The target is the toxin ParE1/3/4 from Azospirillaceae.

Target sequence: MAKVVFSPLAKEDLRQIWSYIYTENPKAADDLIDAVFHFAEKFADFPKLGRDLGDVTAGLRSFPVAKSYVVLHRVTGRVVQILRLVHGQRDFDAIFDGFKDQGPPIS

Starting antibody Fv, numbered sequentially along each chain: VH: QVQLQQSGGGLVQPGGSMKIFCAASGFRFKRYSIDWVRQSPEKGLEWVAEIESKWDNYETYYAESVKGRFTITRDDSKSRMSLQMNSLRAEDTGIYYCSGFLFEVVYWGQGTTVTVSS VL: DIQLTQTPLSLPVSLGDQASISCRSSQSLLDEYGNQNLHWYLQKPGQSPKLLIYKVSDLISGVPDRFSGSGSGTDFTLKISSVEAEDLGVYFCSQREDPLTFGGGTKLEIK

In silico complex, binder last:
Amino acid sequence: MAKVVFSPLAKEDLRQIWSYIYTENPKAADDLIDAVFHFAEKFADFPKLGRDLGDVTAGLRSFPVAKSYVVLHRVTGRVVQILRLVHGQRDFDAIFDGFKDQGPPIS
Amino acid sequence: QVQLQQSGGGLVQPGGSMKIFCAASGFRFKRYSIDWVRQSPEKGLEWVAEIESKWDNYETYYAESVKGRFTITRDDSKSRMSLQMNSLRAEDTGIYYCSGFLFEVVYWGQGTTVTVSS
Amino acid sequence: DIQLTQTPLSLPVSLGDQASISCRSSQSLLDEYGNQNLHWYLQKPGQSPKLLIYKVSDLISGVPDRFSGSGSGTDFTLKISSVEAEDLGVYFCSQREDPLTFGGGTKLEIK
């Protein structure tokens, strides 16, 4: 069974997005959490899912979740690290530059 | 209708054992960290134990006063959790609450009384 | 463990009075995201605790705007601008960083 680890930054990203959606649509907010977790489990079985960002940081990948969100992750064996969850490409680009400076956060 | 329905509890002699339960409905239990918190006149609200969700690998944590005596477990497929209490002492007497936590959402059960007395 | 010290332990009021409750933590509750992770609960007689304020100042849905929270670092305050009968009970501050802990409580009661 795959082991999924969320970084502290990814948990806060998810909280902020969840809270924003929850105000208007609690079911959709919970569905987003379930979607993120569902795909995180699949990354261990299908480690090539998503876009390879290894040219920035070894092992880094991204994968779209729902219409507007991108999960940044890394798979090492059967461990899936969820590093960030971002909204839209513009938010991705801003956070992506942070990865170049400090590398992916570890929980 | 969100509900944490507690069951179990009652009177038990010092040194005895008891298991108390909490059943969840109306929310996605598997995403929540779950705590047991007890309340007594002498100590107020006192955290007892926590079991994290699958999100945090089901890690468990215990208050120093109960380590080695209490065991928290959860069964996400049944939306249920329990606290096994062994080697009970008079100071374990109190109202035991189960509580679910995810971000700013906190749910509490109705409480169940555990009385440790001869 | 992070200790939370509340003052006063008992706060007698008349309806319509302002009430102010302090909570002091043994260490800073500021996290790396700028959040102040101090929360407030109200427990009415015979009931389980109910979350009122999240992260110092964010009122939970359905909590009246006569409630407010403030503070930073180690010193935090809950205020009720005009106490109503439904506000009576025991108030607890709480934090969950390592491990979950509660203040000793402040009983808001009628003079």

All structures and outcomes here come from comparing computed predictions, and none has been measured.

## Trial 1: CDR-H1 and CDR-H3

We begin with heavy-chain R28S, L102V and Y107F. R28 forms salt bridges with target D31 and D34 and a hydrogen bond to the D30 backbone, while L102 and Y107 only graze target I33 and Y22, respectively.

Evaluated together, the mutations hurt predicted binding severely, and the starting design remains the baseline. No reliable complex emerges. Losing an arginine that faces an acidic patch is a plausible cause, though the other changes may contribute.

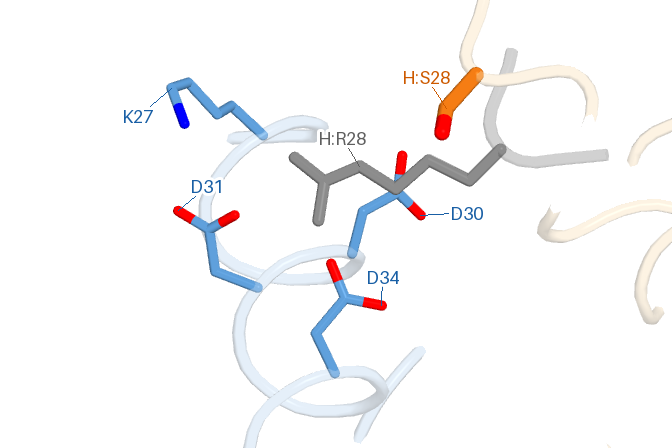
Heavy-chain R28S, with the old side chain in gray, the new one in orange, and target K27, D30, D31 and D34 in blue. Each close-up shows one of several predicted models, with close polar atoms joined by dashes; the discussion ignores those that don't recur across predictions.

## Trial 2: Two aromatics and an amide

Next come heavy-chain W55Y and F103S with light-chain N35E. W55 rests against target F6, K11 and L14, and F103 against target L14, R15, W18 and I33. Light-chain N35 brushes target E12 and R15.

With these in place, predicted engagement is far worse than the baseline's, and the antibody cannot be placed with confidence. Serine probably leaves the phenylalanine's largely nonpolar site unfilled, although that mutation is not tested alone.

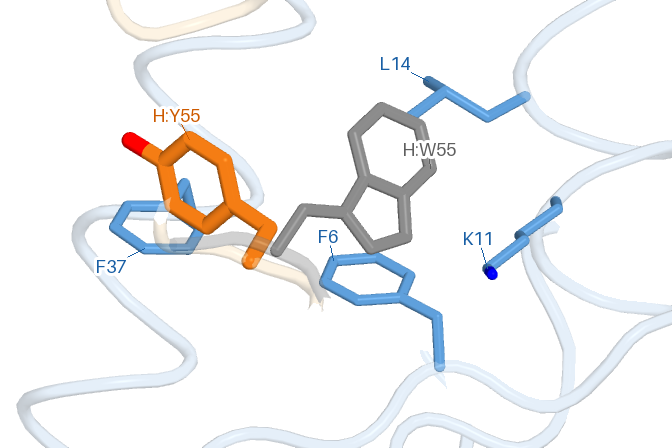
Heavy-chain W55Y, overlaid on the baseline pose, with target F6, K11, L14 and F37.

## Trial 3: Heavy-chain 28 and 55

Heavy-chain R28N and W55D replace the arginine that bridges to target D31 and D34 and the tryptophan that covers target F6, K11 and L14.

After both mutations, the antibody is predicted to hold on about as tightly as the baseline, which is kept. Heavy-chain N28 lies against target D30 and hydrogen-bonds to D34, and heavy-chain D55 meets target F37. The salt bridges to target E41 and K11 disappear, but heavy-chain L102 gains packing with target W18, and heavy-chain Y107 a hydrogen bond to target Y22. The gains may offset the losses.

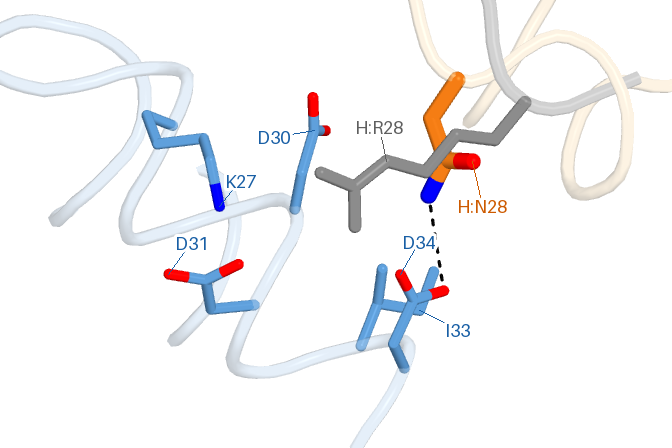
Heavy-chain R28N beside target K27, D30, D31, I33 and D34.

## Trial 4: CDR-H2, CDR-H3 and CDR-L1

The changes here are heavy-chain D56L and L102N with light-chain N35M. D56 pairs with target K11, whereas L102 lightly touches target I33, and N35 target E12 and R15.

The predicted outcome is a steep decline, with no dependable binding geometry. Leucine cannot replace the salt bridge, and asparagine brings a polar group toward a nonpolar neighbor. Either could be costly.

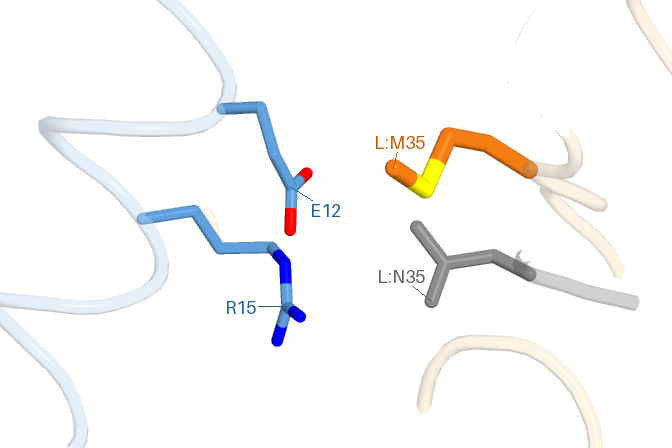
Light-chain N35M with target E12 and R15.

## Trial 5: Heavy-chain 31 and 105

Heavy-chain R31I removes an arginine that lies along target I33, D34 and F37 and pairs with D34. Heavy-chain V105D replaces a valine that leans on target W18.

What the pair does is sharply reduce predicted binding, leaving no trustworthy complex to inspect. I suspect the carboxylate, which would have to shed water to sit against the target's tryptophan, but the two effects cannot be separated here.

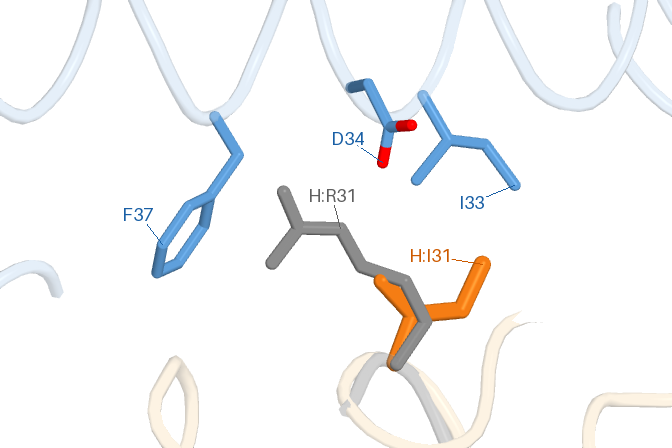
Heavy-chain R31I, overlaid on the baseline pose, with target I33, D34 and F37.

## Trial 6: Across the heavy-chain loops

Heavy-chain R28E, W55Y and F103A alter, in turn, the contacts with the target's D30, D31 and D34 patch, its F6, K11 and L14 surface, and the site around W18.

This variant's computed binding is much weaker than the baseline's, and its placement is uncertain. Glutamate would probably be repelled by the target's aspartates, and alanine supplies little of a phenyl ring's packing surface.

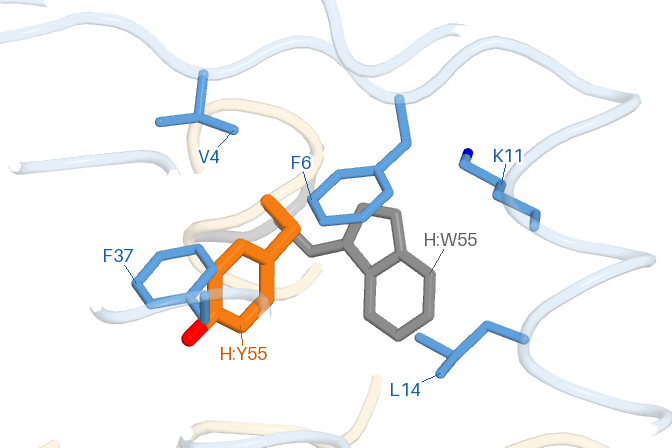
Heavy-chain W55Y, overlaid on the baseline pose, with target V4, F6, K11, L14 and F37.

## Trial 7: Two acids and a tyrosine

Heavy-chain D56E lengthens the partner of target K11, and heavy-chain E104D shortens a residue that contacts target W18 and hydrogen-bonds to S19. Light-chain Y33N removes a tyrosine that covers target P8, L9 and E12 and bonds to the P8 and L9 backbone.

On evaluation, the set hurts predicted binding badly and yields no convincing complex. Both acids keep their charge, so altered reach or the missing ring may be responsible.

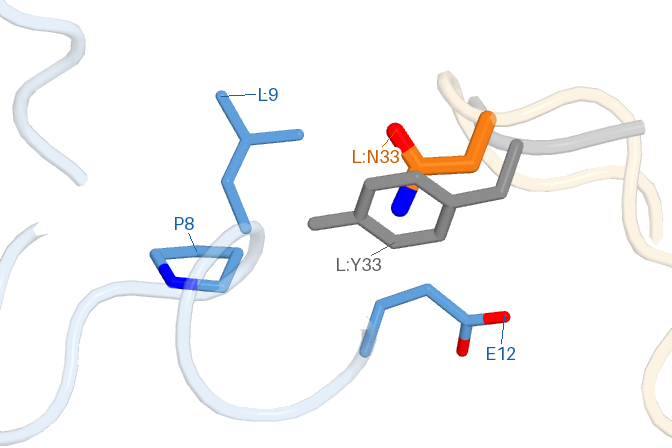
Light-chain Y33N with target P8, L9 and E12.

## Trial 8: Heavy-chain 104

Heavy-chain E104S comes alone, replacing the glutamate that lies against target W18 and bonds to S19.

With serine in place, the target is predicted to be engaged better, and this becomes the baseline. The contacts do not explain the gain. S104 scarcely reaches target W18, heavy-chain R31 and W55 lose packing with target D34 and K11, respectively, and light-chain Y33 loses its bond to target P8. Perhaps partly burying a charge beside the tryptophan costs more than the glutamate's contacts return.

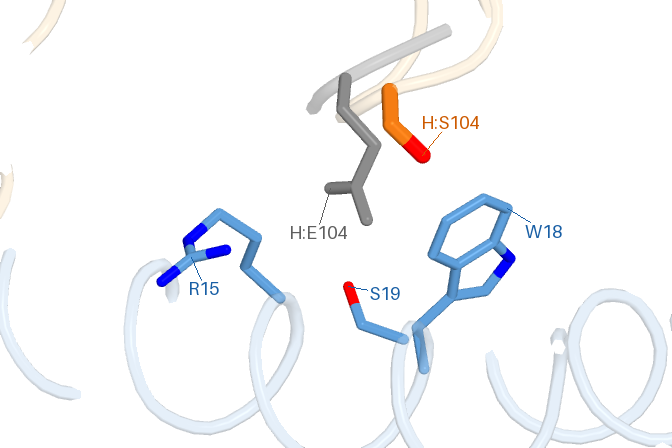
Heavy-chain E104S with target R15, W18 and S19.

## Trial 9: CDR-H2 and CDR-L1

Heavy-chain S53N and W55M arrive with light-chain E32Q. In the current baseline W55 sits against target F37, while S53 and E32 have no consistent partner.

After these mutations the antibody is expected to hold on more tightly, and all three are carried forward. Heavy-chain N53 meets target F37, heavy-chain M55 spans target F6, K11 and F37, and light-chain Q32 just reaches target S107. Heavy-chain R31 regains its packing with target D34, while light-chain Y33 slips off P8. Flexible methionine may fit between the target's phenylalanines better than a rigid indole, but the credit belongs to the set.

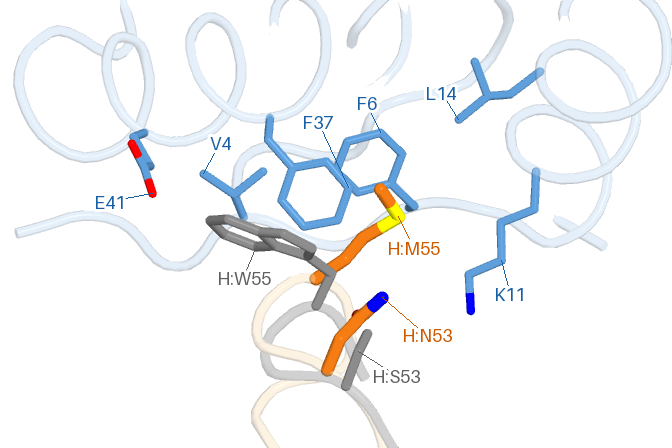
Heavy-chain W55M and S53N with target V4, F6, K11, L14, F37 and E41.

## Trial 10: Heavy-chain 30

A single change, heavy-chain K30R, replaces a lysine that makes no lasting contact with the target.

The predicted outcome is essentially no change, so the lysine stays. R30 does form a salt bridge with target D34. Heavy-chain R28 and R31 already sit by that aspartate, so another arginine may have little to add.

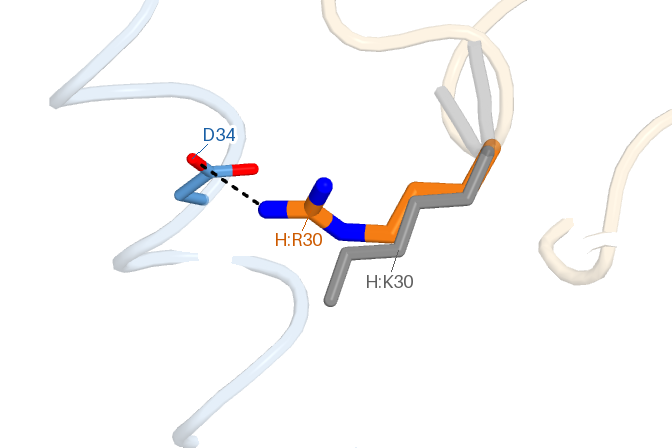
Heavy-chain K30R with target D34.

## Trial 11: CDR-H2 and CDR-H3

Heavy-chain D56S, F103I and S104G change the partner of target K11, the ring among target L14, R15, W18 and I33, and the serine at the edge of W18.

Their effect is to reduce predicted binding greatly, with no well-defined complex. Loss of the charge pair, a poorer fit for branched isoleucine and a loop loosened by glycine are all possible reasons.

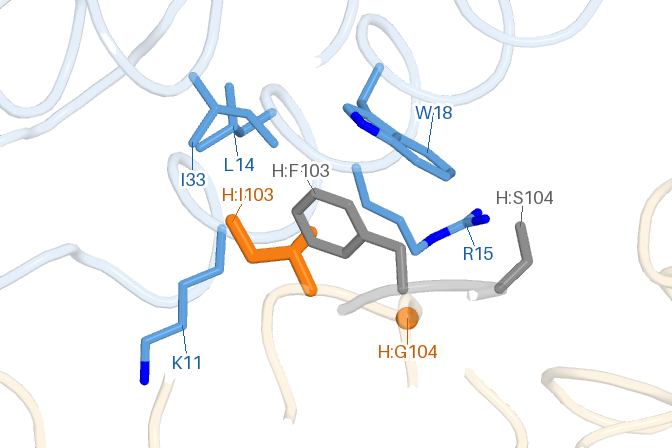
Heavy-chain F103I and S104G with target K11, L14, R15, W18 and I33.

## Trial 12: Heavy-chain 28 and 103

Heavy-chain R28S and F103I now come together, removing the arginine at target D30, D31 and D34 and the ring at target L14, R15, W18 and I33.

This variant's predicted binding is far weaker than the baseline's, and its orientation is unresolved. Both mutations have appeared in earlier heavy losses, which casts suspicion on each without isolating either. Hydrophobicity alone may be insufficient at heavy-chain 103.

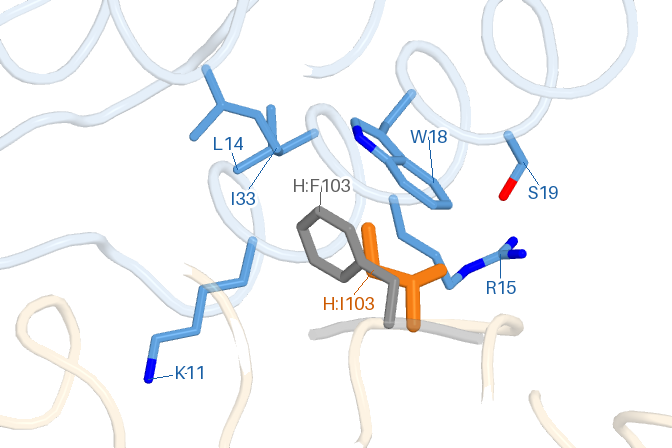
Heavy-chain F103I with target K11, L14, R15, W18, S19 and I33.

## Trial 13: An acid and two rings

Heavy-chain D56T and F103T are combined with light-chain Y33F. D56 pairs with target K11, F103 occupies the site beside target W18, and Y33 covers target L9 and E12 while bonding to the L9 backbone.

Assessed together, they hurt modelled binding severely, and no credible arrangement is found. The threonines remove a charge and a ring, so they seem likelier causes than the loss of a hydroxyl from the light chain.

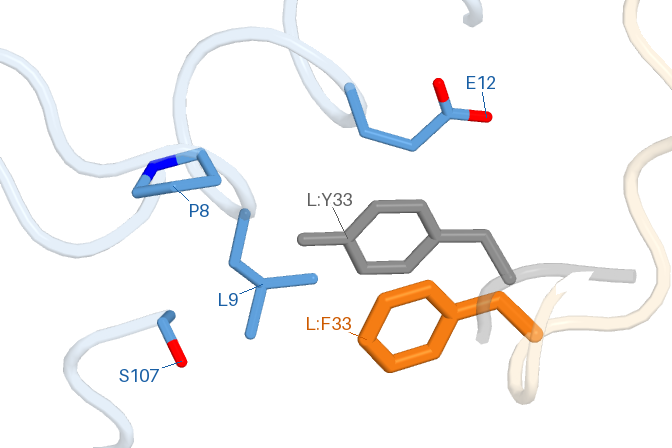
Light-chain Y33F, overlaid on the baseline pose, with target P8, L9, E12 and S107.

## Trial 14: Two loops and the framework

The mutations are heavy-chain L102F and light-chain N35G and Y54S. In this baseline L102 rests on target I33, N35 hydrogen-bonds to target E12 and R15, and the framework residue Y54 skims target R15.

With these in place, predicted engagement is far worse. Heavy-chain F102 reaches target W18 as well as I33, and light-chain Y33 regains a bond to the target's P8 backbone, but light-chain G35 and S54 lose steady contact. The extra packing may fail to repay the lost hydrogen bonds, or the larger ring may itself strain the fit.

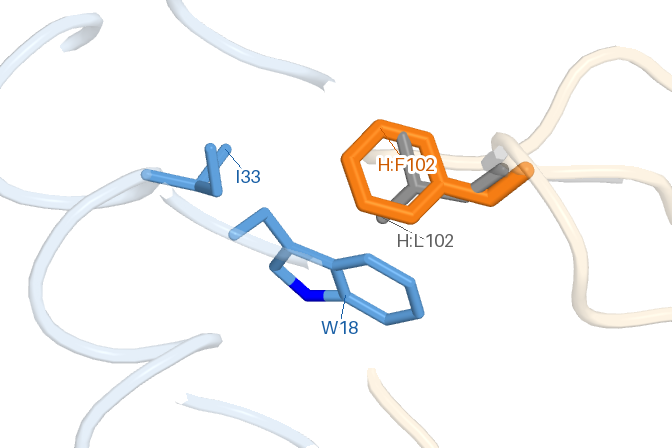
Heavy-chain L102F with target W18 and I33.

## Trial 15: Two prolines and an arginine

Heavy-chain N57P joins light-chain Y33P and Y54R. N57 and Y54 make only glancing contact with target K3 and R15, respectively, whereas Y33 lies over target L9 and E12.

After these mutations the predicted hold is much looser than the baseline's, and the complex is too uncertain to read. The prolines could distort their loops, one also removes a contacting ring, and the new arginine may repel target R15.

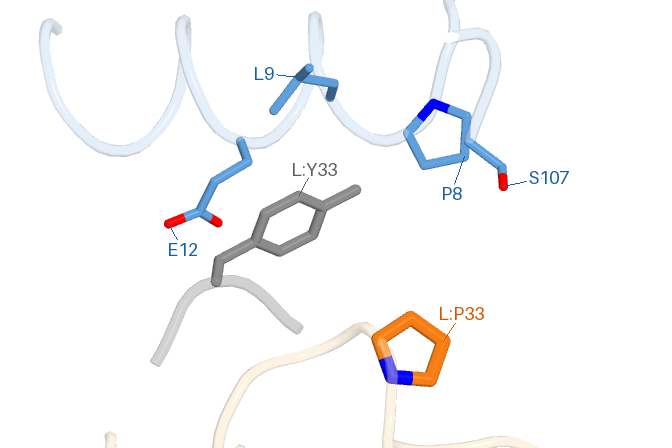
Light-chain Y33P, overlaid on the baseline pose, with target P8, L9, E12 and S107.

## Trial 16: Light-chain 32

Light-chain Q32R changes the glutamine that grazes S107, the target's C-terminal residue.

The outcome for predicted binding is no real change, and glutamine is retained. R32 gains a hydrogen bond to target S107, but a bond to a chain end, which is probably mobile and well hydrated, may be worth little.

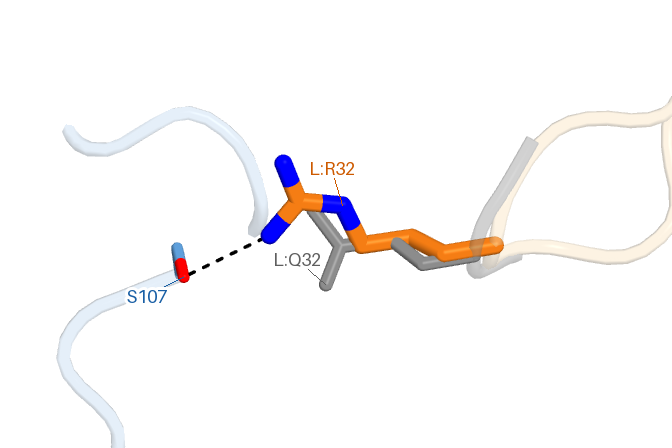
Light-chain Q32R with target S107.

## Trial 17: CDR-H1 and CDR-L1

Heavy-chain R31T is paired with light-chain Y33F. R31 runs along target I33, D34 and F37, with a salt bridge to D34. Y33 covers target L9 and E12 and bonds to the L9 backbone.

What these mutations do is boost predicted binding, and both are kept. Heavy-chain T31 retains the contacts with target I33 and F37, and light-chain F33 covers target P8, L9 and E12. Heavy-chain K54 gives up its salt bridge to target E41 and gains packing with A40. Since polar interactions are lost, nonpolar fit appears to matter more at these sites, though neither mutation is isolated. The result also suggests that Y33F is not the main problem in trial 13.

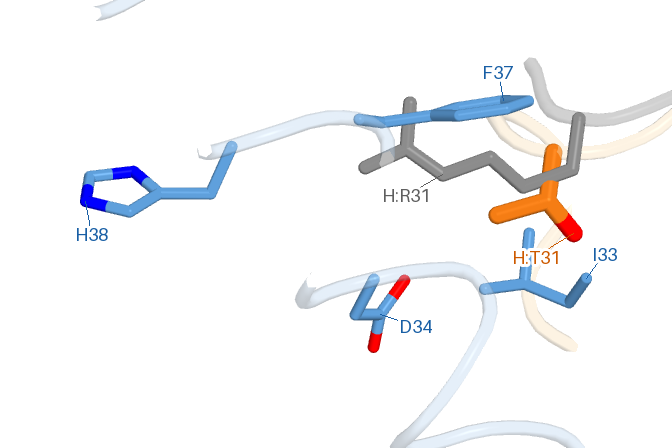
Heavy-chain R31T with target I33, D34, F37 and H38.

## The resulting design

The best design is that of trial 17, predicted to bind far better than the start, with a confidently modelled interface. It carries heavy-chain R31T, S53N, W55M and E104S, and light-chain E32Q and Y33F.

Final sequence: VH: QVQLQQSGGGLVQPGGSMKIFCAASGFRFKTYSIDWVRQSPEKGLEWVAEIENKMDNYETYYAESVKGRFTITRDDSKSRMSLQMNSLRAEDTGIYYCSGFLFSVVYWGQGTTVTVSS VL: DIQLTQTPLSLPVSLGDQASISCRSSQSLLDQFGNQNLHWYLQKPGQSPKLLIYKVSDLISGVPDRFSGSGSGTDFTLKISSVEAEDLGVYFCSQREDPLTFGGGTKLEIK

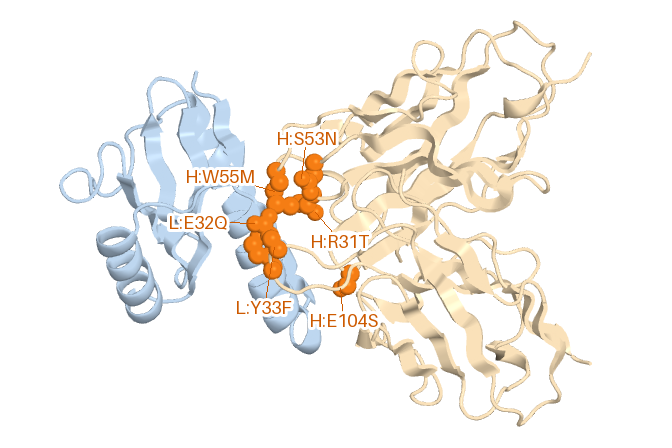
The whole final complex, with the target in pale blue, the antibody in pale orange and the side chains that differ from the start as orange spheres.

## What this target wants

The predictions favor nonpolar coverage of the target's helices. Heavy-chain F103 lies against target L14, R15 and W18, flanked by heavy-chain L102 on target I33 and heavy-chain V105 on target W18 and Y22. Every variant lacking F103 fares far worse, although each carries other mutations too. Heavy-chain T31, N53, K54 and M55 gather around target F37, with the methionine also reaching F6. At light-chain 33, an aromatic ring over target P8, L9 and E12 is favored, and its hydroxyl appears dispensable.

Around this packing, the favored design keeps heavy-chain R28 at target D30, D31 and D34, heavy-chain D56 at target K11, and light-chain N35 at target E12 and R15. The salt bridges are not absolute requirements, since trial 3 loses them at little net predicted cost. The cleanest evidence is at heavy-chain 104, where a small, neutral serine is preferred to glutamate.

The predictions argue against acidic side chains beside target W18 and, less directly, against removing the rings at heavy-chain 103 and light-chain 33 or putting proline or glycine into the contacting loops. Extra arginines at heavy-chain 30 or light-chain 32 add a contact but bring no predicted gain in binding.